The target is a TlpA family protein disulfide reductase from Ideonella alba.

Target sequence: MTITRRASLATLASLGAVSAQAGLVDWFNGVRVDARIDLPPLDWLAAPPPPGGTMTLWYFWATWCEPCRQTLPLLNTWLTRYPALRIVAVTDEPAATVRSFAERVPLQMAVALDPQRALLGPLGIRALPYAMLLDRGQVVRWKGQPKALEPAQLHAWLAQG

Starting binder sequence: NSEELEELEDVRQELANNPEARRGFYYYAMGFARRHKGDGVSEESVESFARKFTPENLRRMTAEEFEDLLKEFLGDDYEDFIEDLFQ

Here is the predicted structure of the unmutated complex.
């Protein structure tokens, strides 16, 4: 029996619930917990994230995505509250589009530009908003929508260093 | 083909019943259209898609009507979208 992520959507639904947090949005995105991510060279809107930190939240978004924009204040709060957390917001949009957006809505996190989908393609990022949390070894510790990440769980991962 | 329609029926049912999946699929389809059409994604086509892409309509429509809804929005990009979705 062959079960692919795409081909098994109906099978998972018929076998009962994928957890509410994992739903169809996780089905559309290819990130796997415990996978080690090979990060390609990326273009940055301004500067890459500062060095250091314990964990990096890779946030997948677009300027035209309303729920993505509604998530930005939460991420800004996390940057202030968790000094050991880095946040990288990745979009496949042109730099000019993101710069124009940023004139109206300040972006407090590092912004990576992936117009050729060198990162987003292999990760299978299709549905937005979405995120993955990487440790220092670039291993996925968590995936999902940022609003679904419990603050206590994030704090615990950051405390483990 | 009939296999694609069966897969679309499963997607339609999930979207009708799962708000997070419905929202995610909406922004997946929107992103696909914008990447392939650029400025060719009109406000009118977005509004028409959004108006029809509701849980009530998704519950009532057939797999063929769901296919037609996607074709109306995606136009020439529909086949590539379906290949990406079911890849």
């Amino acid at each position: 029996m062959t079960i692919t992520r795409r081909a098994s959507l109906a099978t998972l639904a018929s076998l009962g619930a994928v957890s509410a947090q994992a739903g169809l949005v996780d089905w559309f995105n290819g990130v796997r917990v415990d996978a080690r991510i090979d990060l390609p060279p990326l273009d940055w809107l301004a500067a890459p994230p500062p060095p250091g930190g314990t964990m990096t939240l890779w946030y997948f978004w677009a300027t035209w995505c309303e729920p993505c924009r509604q998530t930005l204040p939460l991420l800004n709060t996390w940057l202030t509250r968790y000094p050991a957390l880095r946040i990288v917001a990745v979009t496949d949009e042109p730099a000019a589009t993101v710069r124009s957006f940023a004139e109206r809505v300040p972006l407090q996190m590092a912004v990576a530009l992936d117009p050729q989908r060198a990162l987003l393609g292999p990760l299978g990022i299709r549905a937005l908003p979405y995120a993955m949390l990487l440790d220092r070894g670039q291993v996925v510790r968590w995936k999902g929508q940022p609003k679904a990440l419990e603050p206590a769980q994030l704090h615990a991962w950051l405390a483990q260093g | 083909n009939s296999e694609e329609l069966e897969e679309l029926e499963d997607v339609r049912q999930e979207l009708a019943n799962n708000p997070e999946a419905r929202r995610g699929f909406y922004y997946y389809a929107m992103g696909f259209a914008r990447r392939h059409k650029g400025d060719g994604v009109s406000e009118e086509s977005v509004e028409s898609f959004a108006r029809k892409f509701t849980p009530e309509n998704l519950r009532r429509m057939t797999a063929e009507e769901f296919e037609d809804l996607l074709k109306e929005f995606l136009g020439d990009d529909y086949e590539d979208f379906i290949e990406d979705l079911f890849q």

All structures described here, and all gains and losses in binding, are computed estimates rather than measurements.

The first step, D84V, was predicted to diminish binding greatly. Asp84, in the binder's sixth helix, had formed a salt bridge with Arg126 on a target loop. Valine has no charge to offer that arginine, and its branched side chain suits a helix poorly. The variant could not be placed reliably on the target, so the lost bridge was a likely cause but an inferred one.

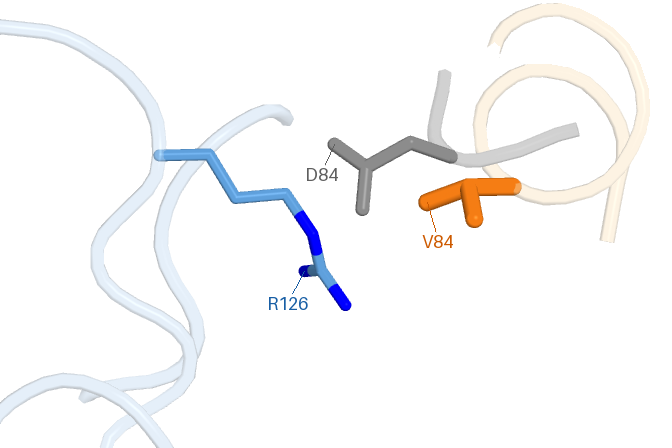
D84V beside target Arg126, with the old side chain in gray, the new one in orange and target residues in blue. Here and below, any dashes link polar atoms that lie close in one sampled model; the discussion ignores those that don't recur across predictions.

Step two combined E20V and Y27I in the second helix, and the pair was much less likely to bind, by the model. Binder Glu20 had only grazed target Val25 and Gln145, whereas Tyr27 had lain against target Trp64, Cys65 and Pro67. No dependable complex emerged. Losing the broad aromatic face seemed the likelier problem, though the mutations were not tested apart.

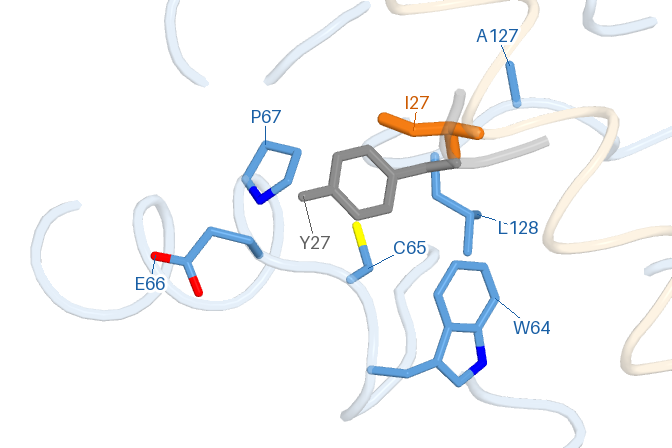
Y27I near target Trp64, Cys65 and Pro67.

With F25W and R34I, step three was predicted to bind far worse. Both positions in the second helix had touched target aromatics, Phe25 meeting Phe28 and Arg34 meeting Trp64. Tryptophan may have been too large for the first site, or isoleucine a poor replacement for arginine's flat, charged tip at the second. With the binder's position uncertain, neither idea could be checked.

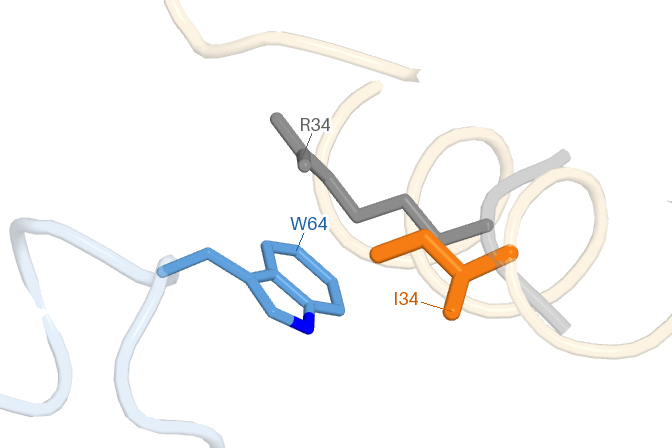
R34I beside target Trp64, with the variant laid onto the earlier design's pose.

Step four, L15F with Y27L, was also predicted to diminish binding sharply. Leu15, in the first helix, had rested on target Leu24, and phenylalanine added bulk there. At binder position 27, leucine removed the ring that had covered the target's Trp64 to Pro67 stretch. Either change could have left the complex as ill-defined as it was.

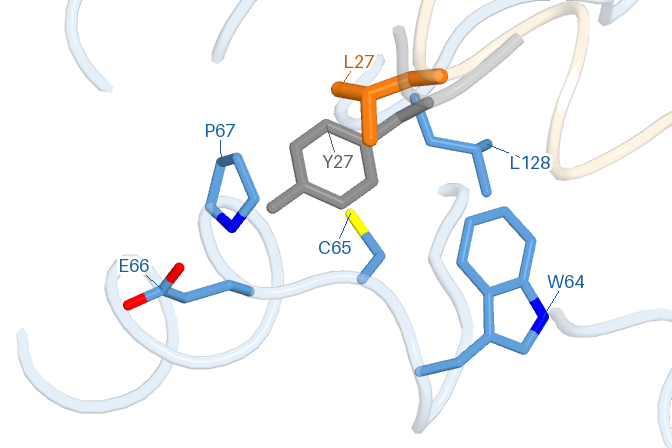
Y27L near target Trp64, Cys65 and Pro67.

R34L alone, in step five, made the design far less likely to bind, by the model, and no convincing arrangement was found. The contact between binder Arg34 and target Trp64 evidently needed more than a greasy side chain. Arginine's guanidinium group can lie flat on an indole ring while remaining comfortable in water, which leucine cannot imitate.

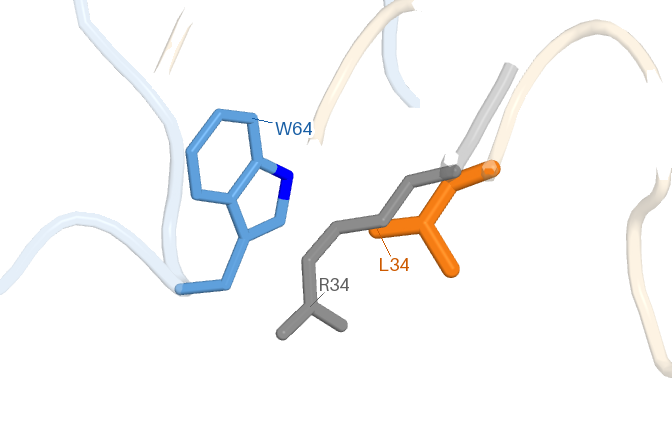
R34L beside target Trp64.

In step six, V11T was predicted to bind worse. Val11, in the first helix, had only brushed target Leu9. Threonine sat more fully against it, and binder Glu14 reached target Ala10 as the binder shifted. These added contacts did not explain the decline, although a hydroxyl in place of a methyl group may have suited the leucine poorly.

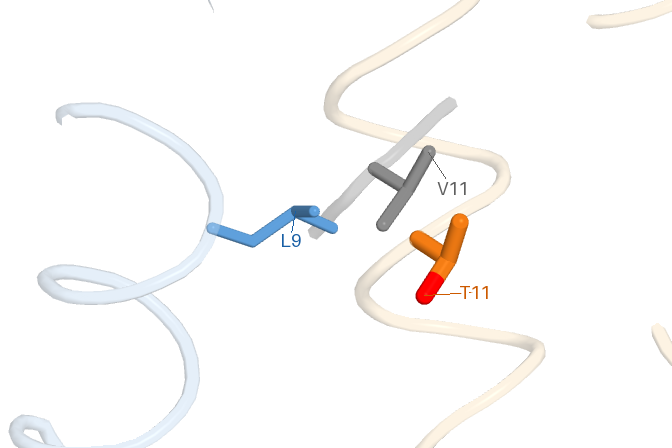
V11T next to target Leu9.

Step seven brought E14R and R35A, with a large predicted drop in binding. Binder Glu14 had leaned on target Leu24, and its charge was now reversed. Arg35, in the second helix, had formed a salt bridge with target Asp92 while lying close to the like charge of target Arg117. Alanine removed the attraction along with the possible repulsion. The variant had no trustworthy placement, and the cost could not be divided between the mutations.

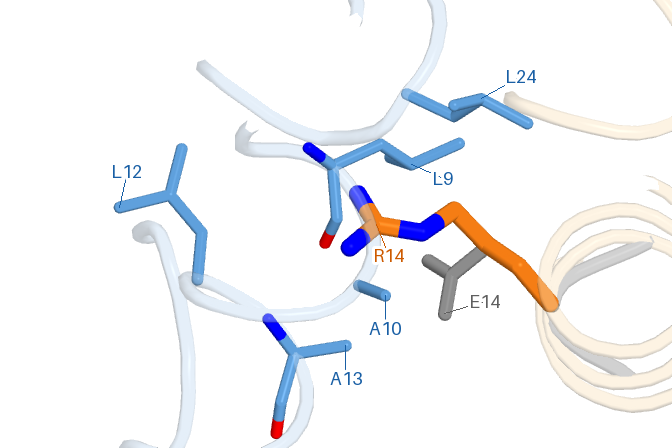
E14R near target Leu9, Ala13 and Leu24, with the variant laid onto the earlier design's pose.

V11A, in step eight, was less likely to bind, by the model. The shorter side chain kept no steady contact with the target, and the binder shifted again. Since threonine had also fallen short, valine's combination of size and nonpolar character probably mattered beside target Leu9. The starting sequence remained the best design so far.

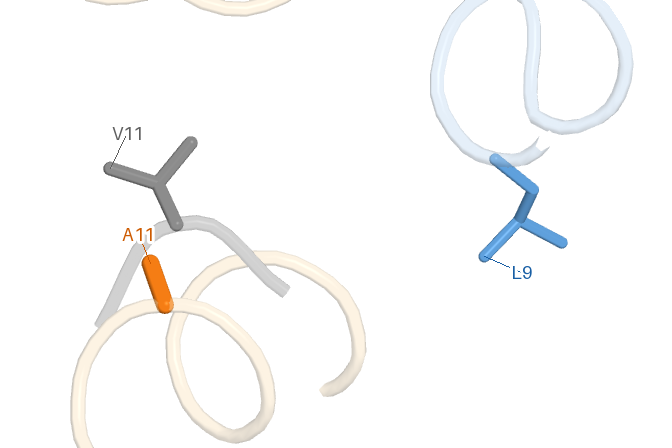
V11A next to target Leu9.

Step nine introduced D10Y and E14L in the first helix and was predicted to boost binding. Binder Asp10 had touched target Ala10, while the tyrosine lay on target Ala13. Leu14 kept the contact with target Leu24, now with a hydrocarbon side chain in place of an acid. Binder Glu7 also gained a salt bridge with target Arg6, and Asp84 a backbone hydrogen bond with target Arg5. A better match to this nonpolar surface was a plausible reason, without singling out either mutation. Both were carried forward in the new best design so far.

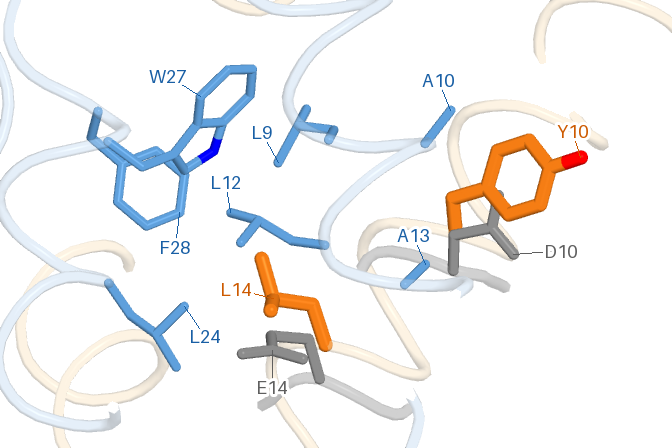
D10Y and E14L near target Ala10, Ala13 and Leu24.

Against that design, step ten, Y27L with F86Y, was predicted to bind much worse. Binder Tyr27 again lost its ring beside target Trp64, Cys65 and Pro67. Phe86, in the sixth helix, had contacted target Arg6 and Leu9, with a backbone hydrogen bond to the arginine, and now carried an extra hydroxyl. The complex was too uncertain to interpret, but the recurrence of Y27L cast suspicion on it.

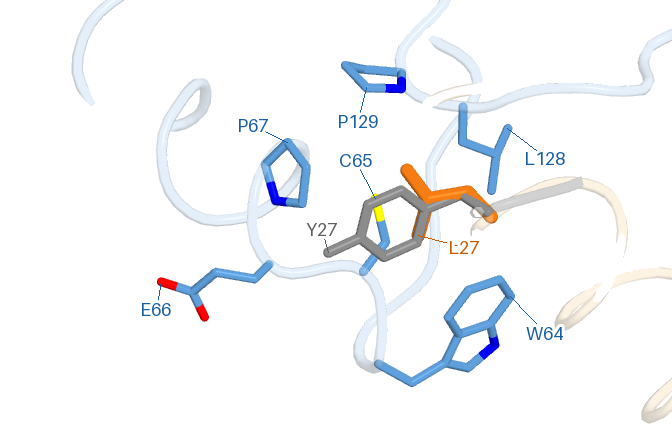
Y27L near target Trp64, Cys65, Pro67 and Leu128.

In step eleven, G24W was predicted to diminish binding severely. Gly24, in the second helix, had made only glancing contact with target Ala127 and Leu128. No credible docking remained with tryptophan, whose large, rigid ring system probably did not fit the available space.

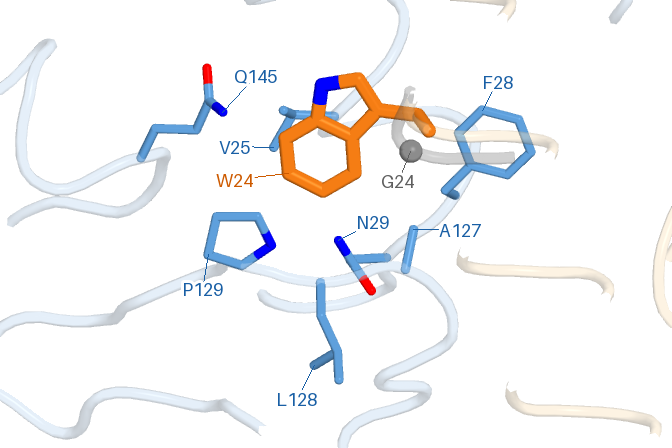
G24W among target Val25, Phe28, Ala127 and Leu128.

Step twelve paired Y10D with G24M and was far more likely to bind, by the model. The restored binder Asp10 gave up tyrosine's contact with target Ala13 and only skimmed Ala10, Ala13 and Ser14. Met24 settled against target Val25, Phe28 and Ala127. The binder shifted, bringing Val11 onto target Leu9 and Ala10. Binder Glu7 traded target Arg6 for Ala10, and binder Arg23 left target Pro67. Flexible methionine plausibly filled a hollow that glycine left empty and tryptophan overfilled, though its effect was not separated from the reversion. The best design so far now carried E14L and G24M.

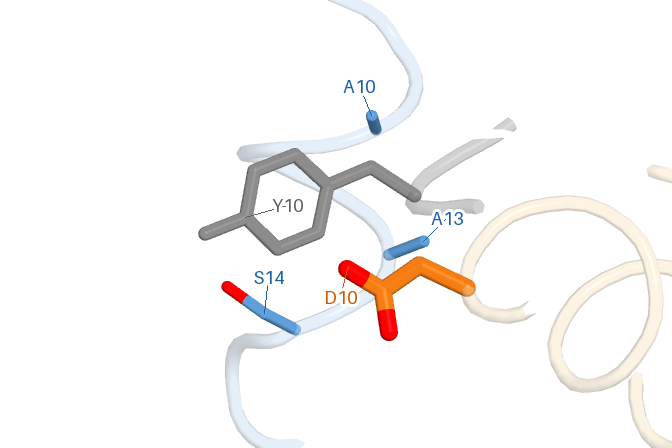
Y10D beside target Ala10, Ala13 and Ser14.

Y27F and L85K, in step thirteen, were predicted to bind far worse. Binder position 27 kept its ring but lost its hydroxyl beside target Trp64, Cys65 and Pro67. Leu85, in the sixth helix, had nestled against target Leu9 and Trp27, an unwelcoming place for lysine's charge. That looked the harsher change, but no reliable structure emerged, and a role for the hydroxyl could not be excluded.

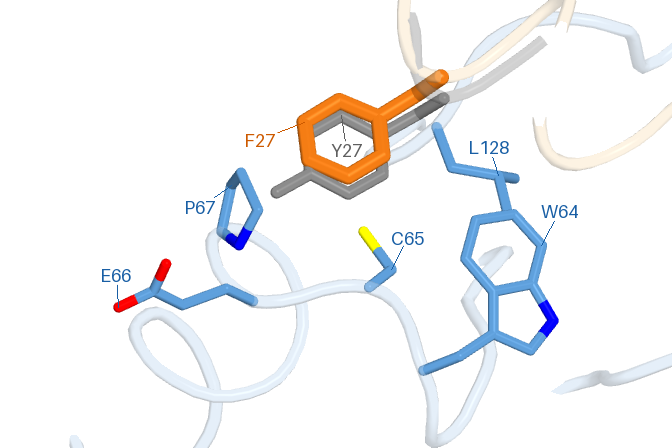
Y27F near target Trp64, Cys65 and Pro67.

Step fourteen, L14R with M24E, made binding much less likely, by the model. Binder Arg14 still met target Leu24 but lost leucine's contact with Ala13. Binder Glu24 left target Phe28 and Ala127, lay against Gly23 and Val25, and formed hydrogen bonds to Gln145 and the backbone of Leu24 and Val25. As the binder moved, its Arg23 regained target Pro67 and its Leu85 reached target Phe28, but Glu7 and Val11 lost their hold on the target's Leu9 and Ala10 patch. The new hydrogen bonds apparently did not repay the loss of nonpolar packing and the cost of bringing charges into the interface.

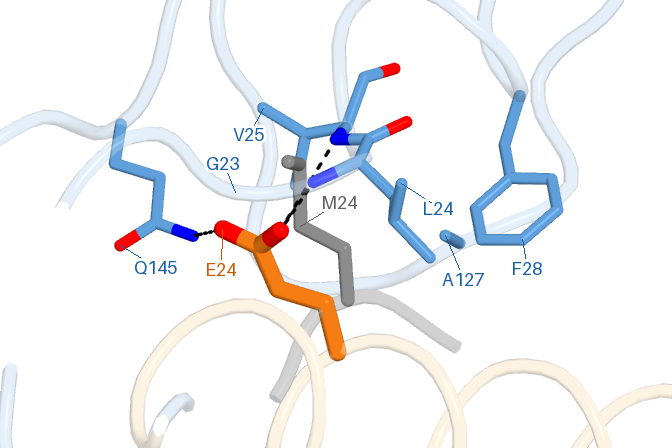
M24E among target Leu24, Val25, Phe28, Ala127 and Gln145.

In step fifteen, R34H was predicted to boost binding. Binder His34 lay against target Trp64, as arginine had. Next to it, Arg35 recovered the salt bridge with target Asp92 seen in the starting design, while binder Tyr27 lost contact with Trp64. Histidine and arginine both offer a flat, polar group, which may explain why they served where leucine did not. Histidine's edge may have come from its compact ring or from the restored bridge. The mutation was kept.

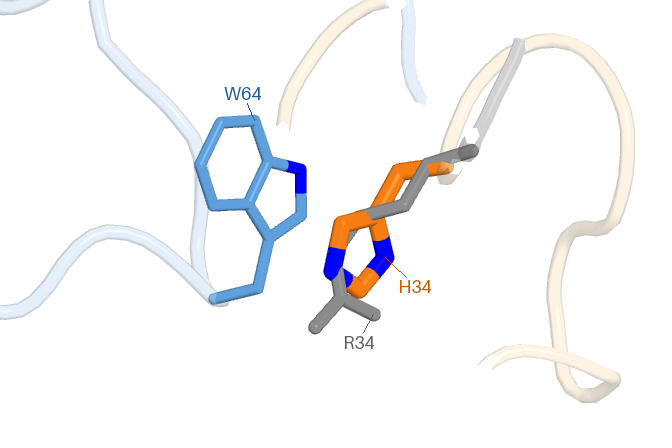
R34H beside target Trp64.

The best design overall carried E14L, G24M and R34H. It was predicted to bind far better than the starting design, with a confidently modelled interface.

Final binder sequence: NSEELEELEDVRQLLANNPEARRMFYYYAMGFAHRHKGDGVSEESVESFARKFTPENLRRMTAEEFEDLLKEFLGDDYEDFIEDLFQ

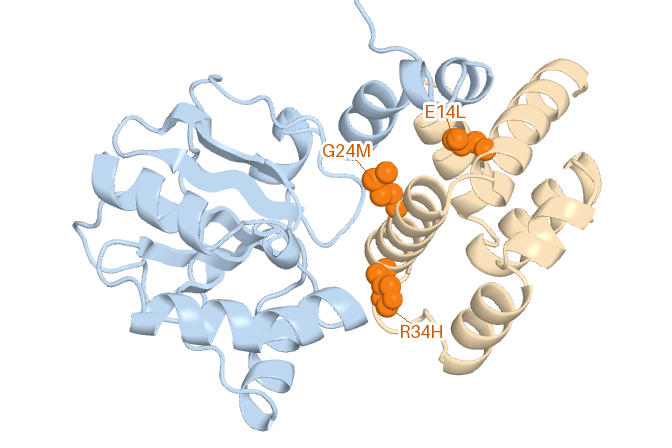
The final complex, with the target in pale blue, the binder in pale orange and the side chains that differ from the start as orange spheres.

The predictions favored a nonpolar core against the target's helical surface. Binder Val11 and Leu14 covered the patch formed by target Leu9, Ala10, Ala13 and Leu24, and flexible Met24 met target Val25, Phe28 and Ala127. Binder Phe25, Tyr28, Leu85 and Phe86 extended that packing around target Leu9, Ala10, Trp27 and Phe28. Beyond the core, the predictions favored a flat, polar side chain at binder position 34, preferably histidine, against target Trp64, and tyrosine at position 27 by target Cys65 and Pro67. They also favored keeping binder Asp84 paired with target Arg126 and, less certainly, binder Arg35 with target Asp92.

The clearest changes to avoid, each predicted to be harmful on its own, were valine at binder position 84, leucine at 34, tryptophan at 24, and threonine or alanine at 11. Arginine at 14, glutamate at 24, lysine at 85 and every tested replacement of Tyr27 were also disfavored, although that evidence came only from paired mutations.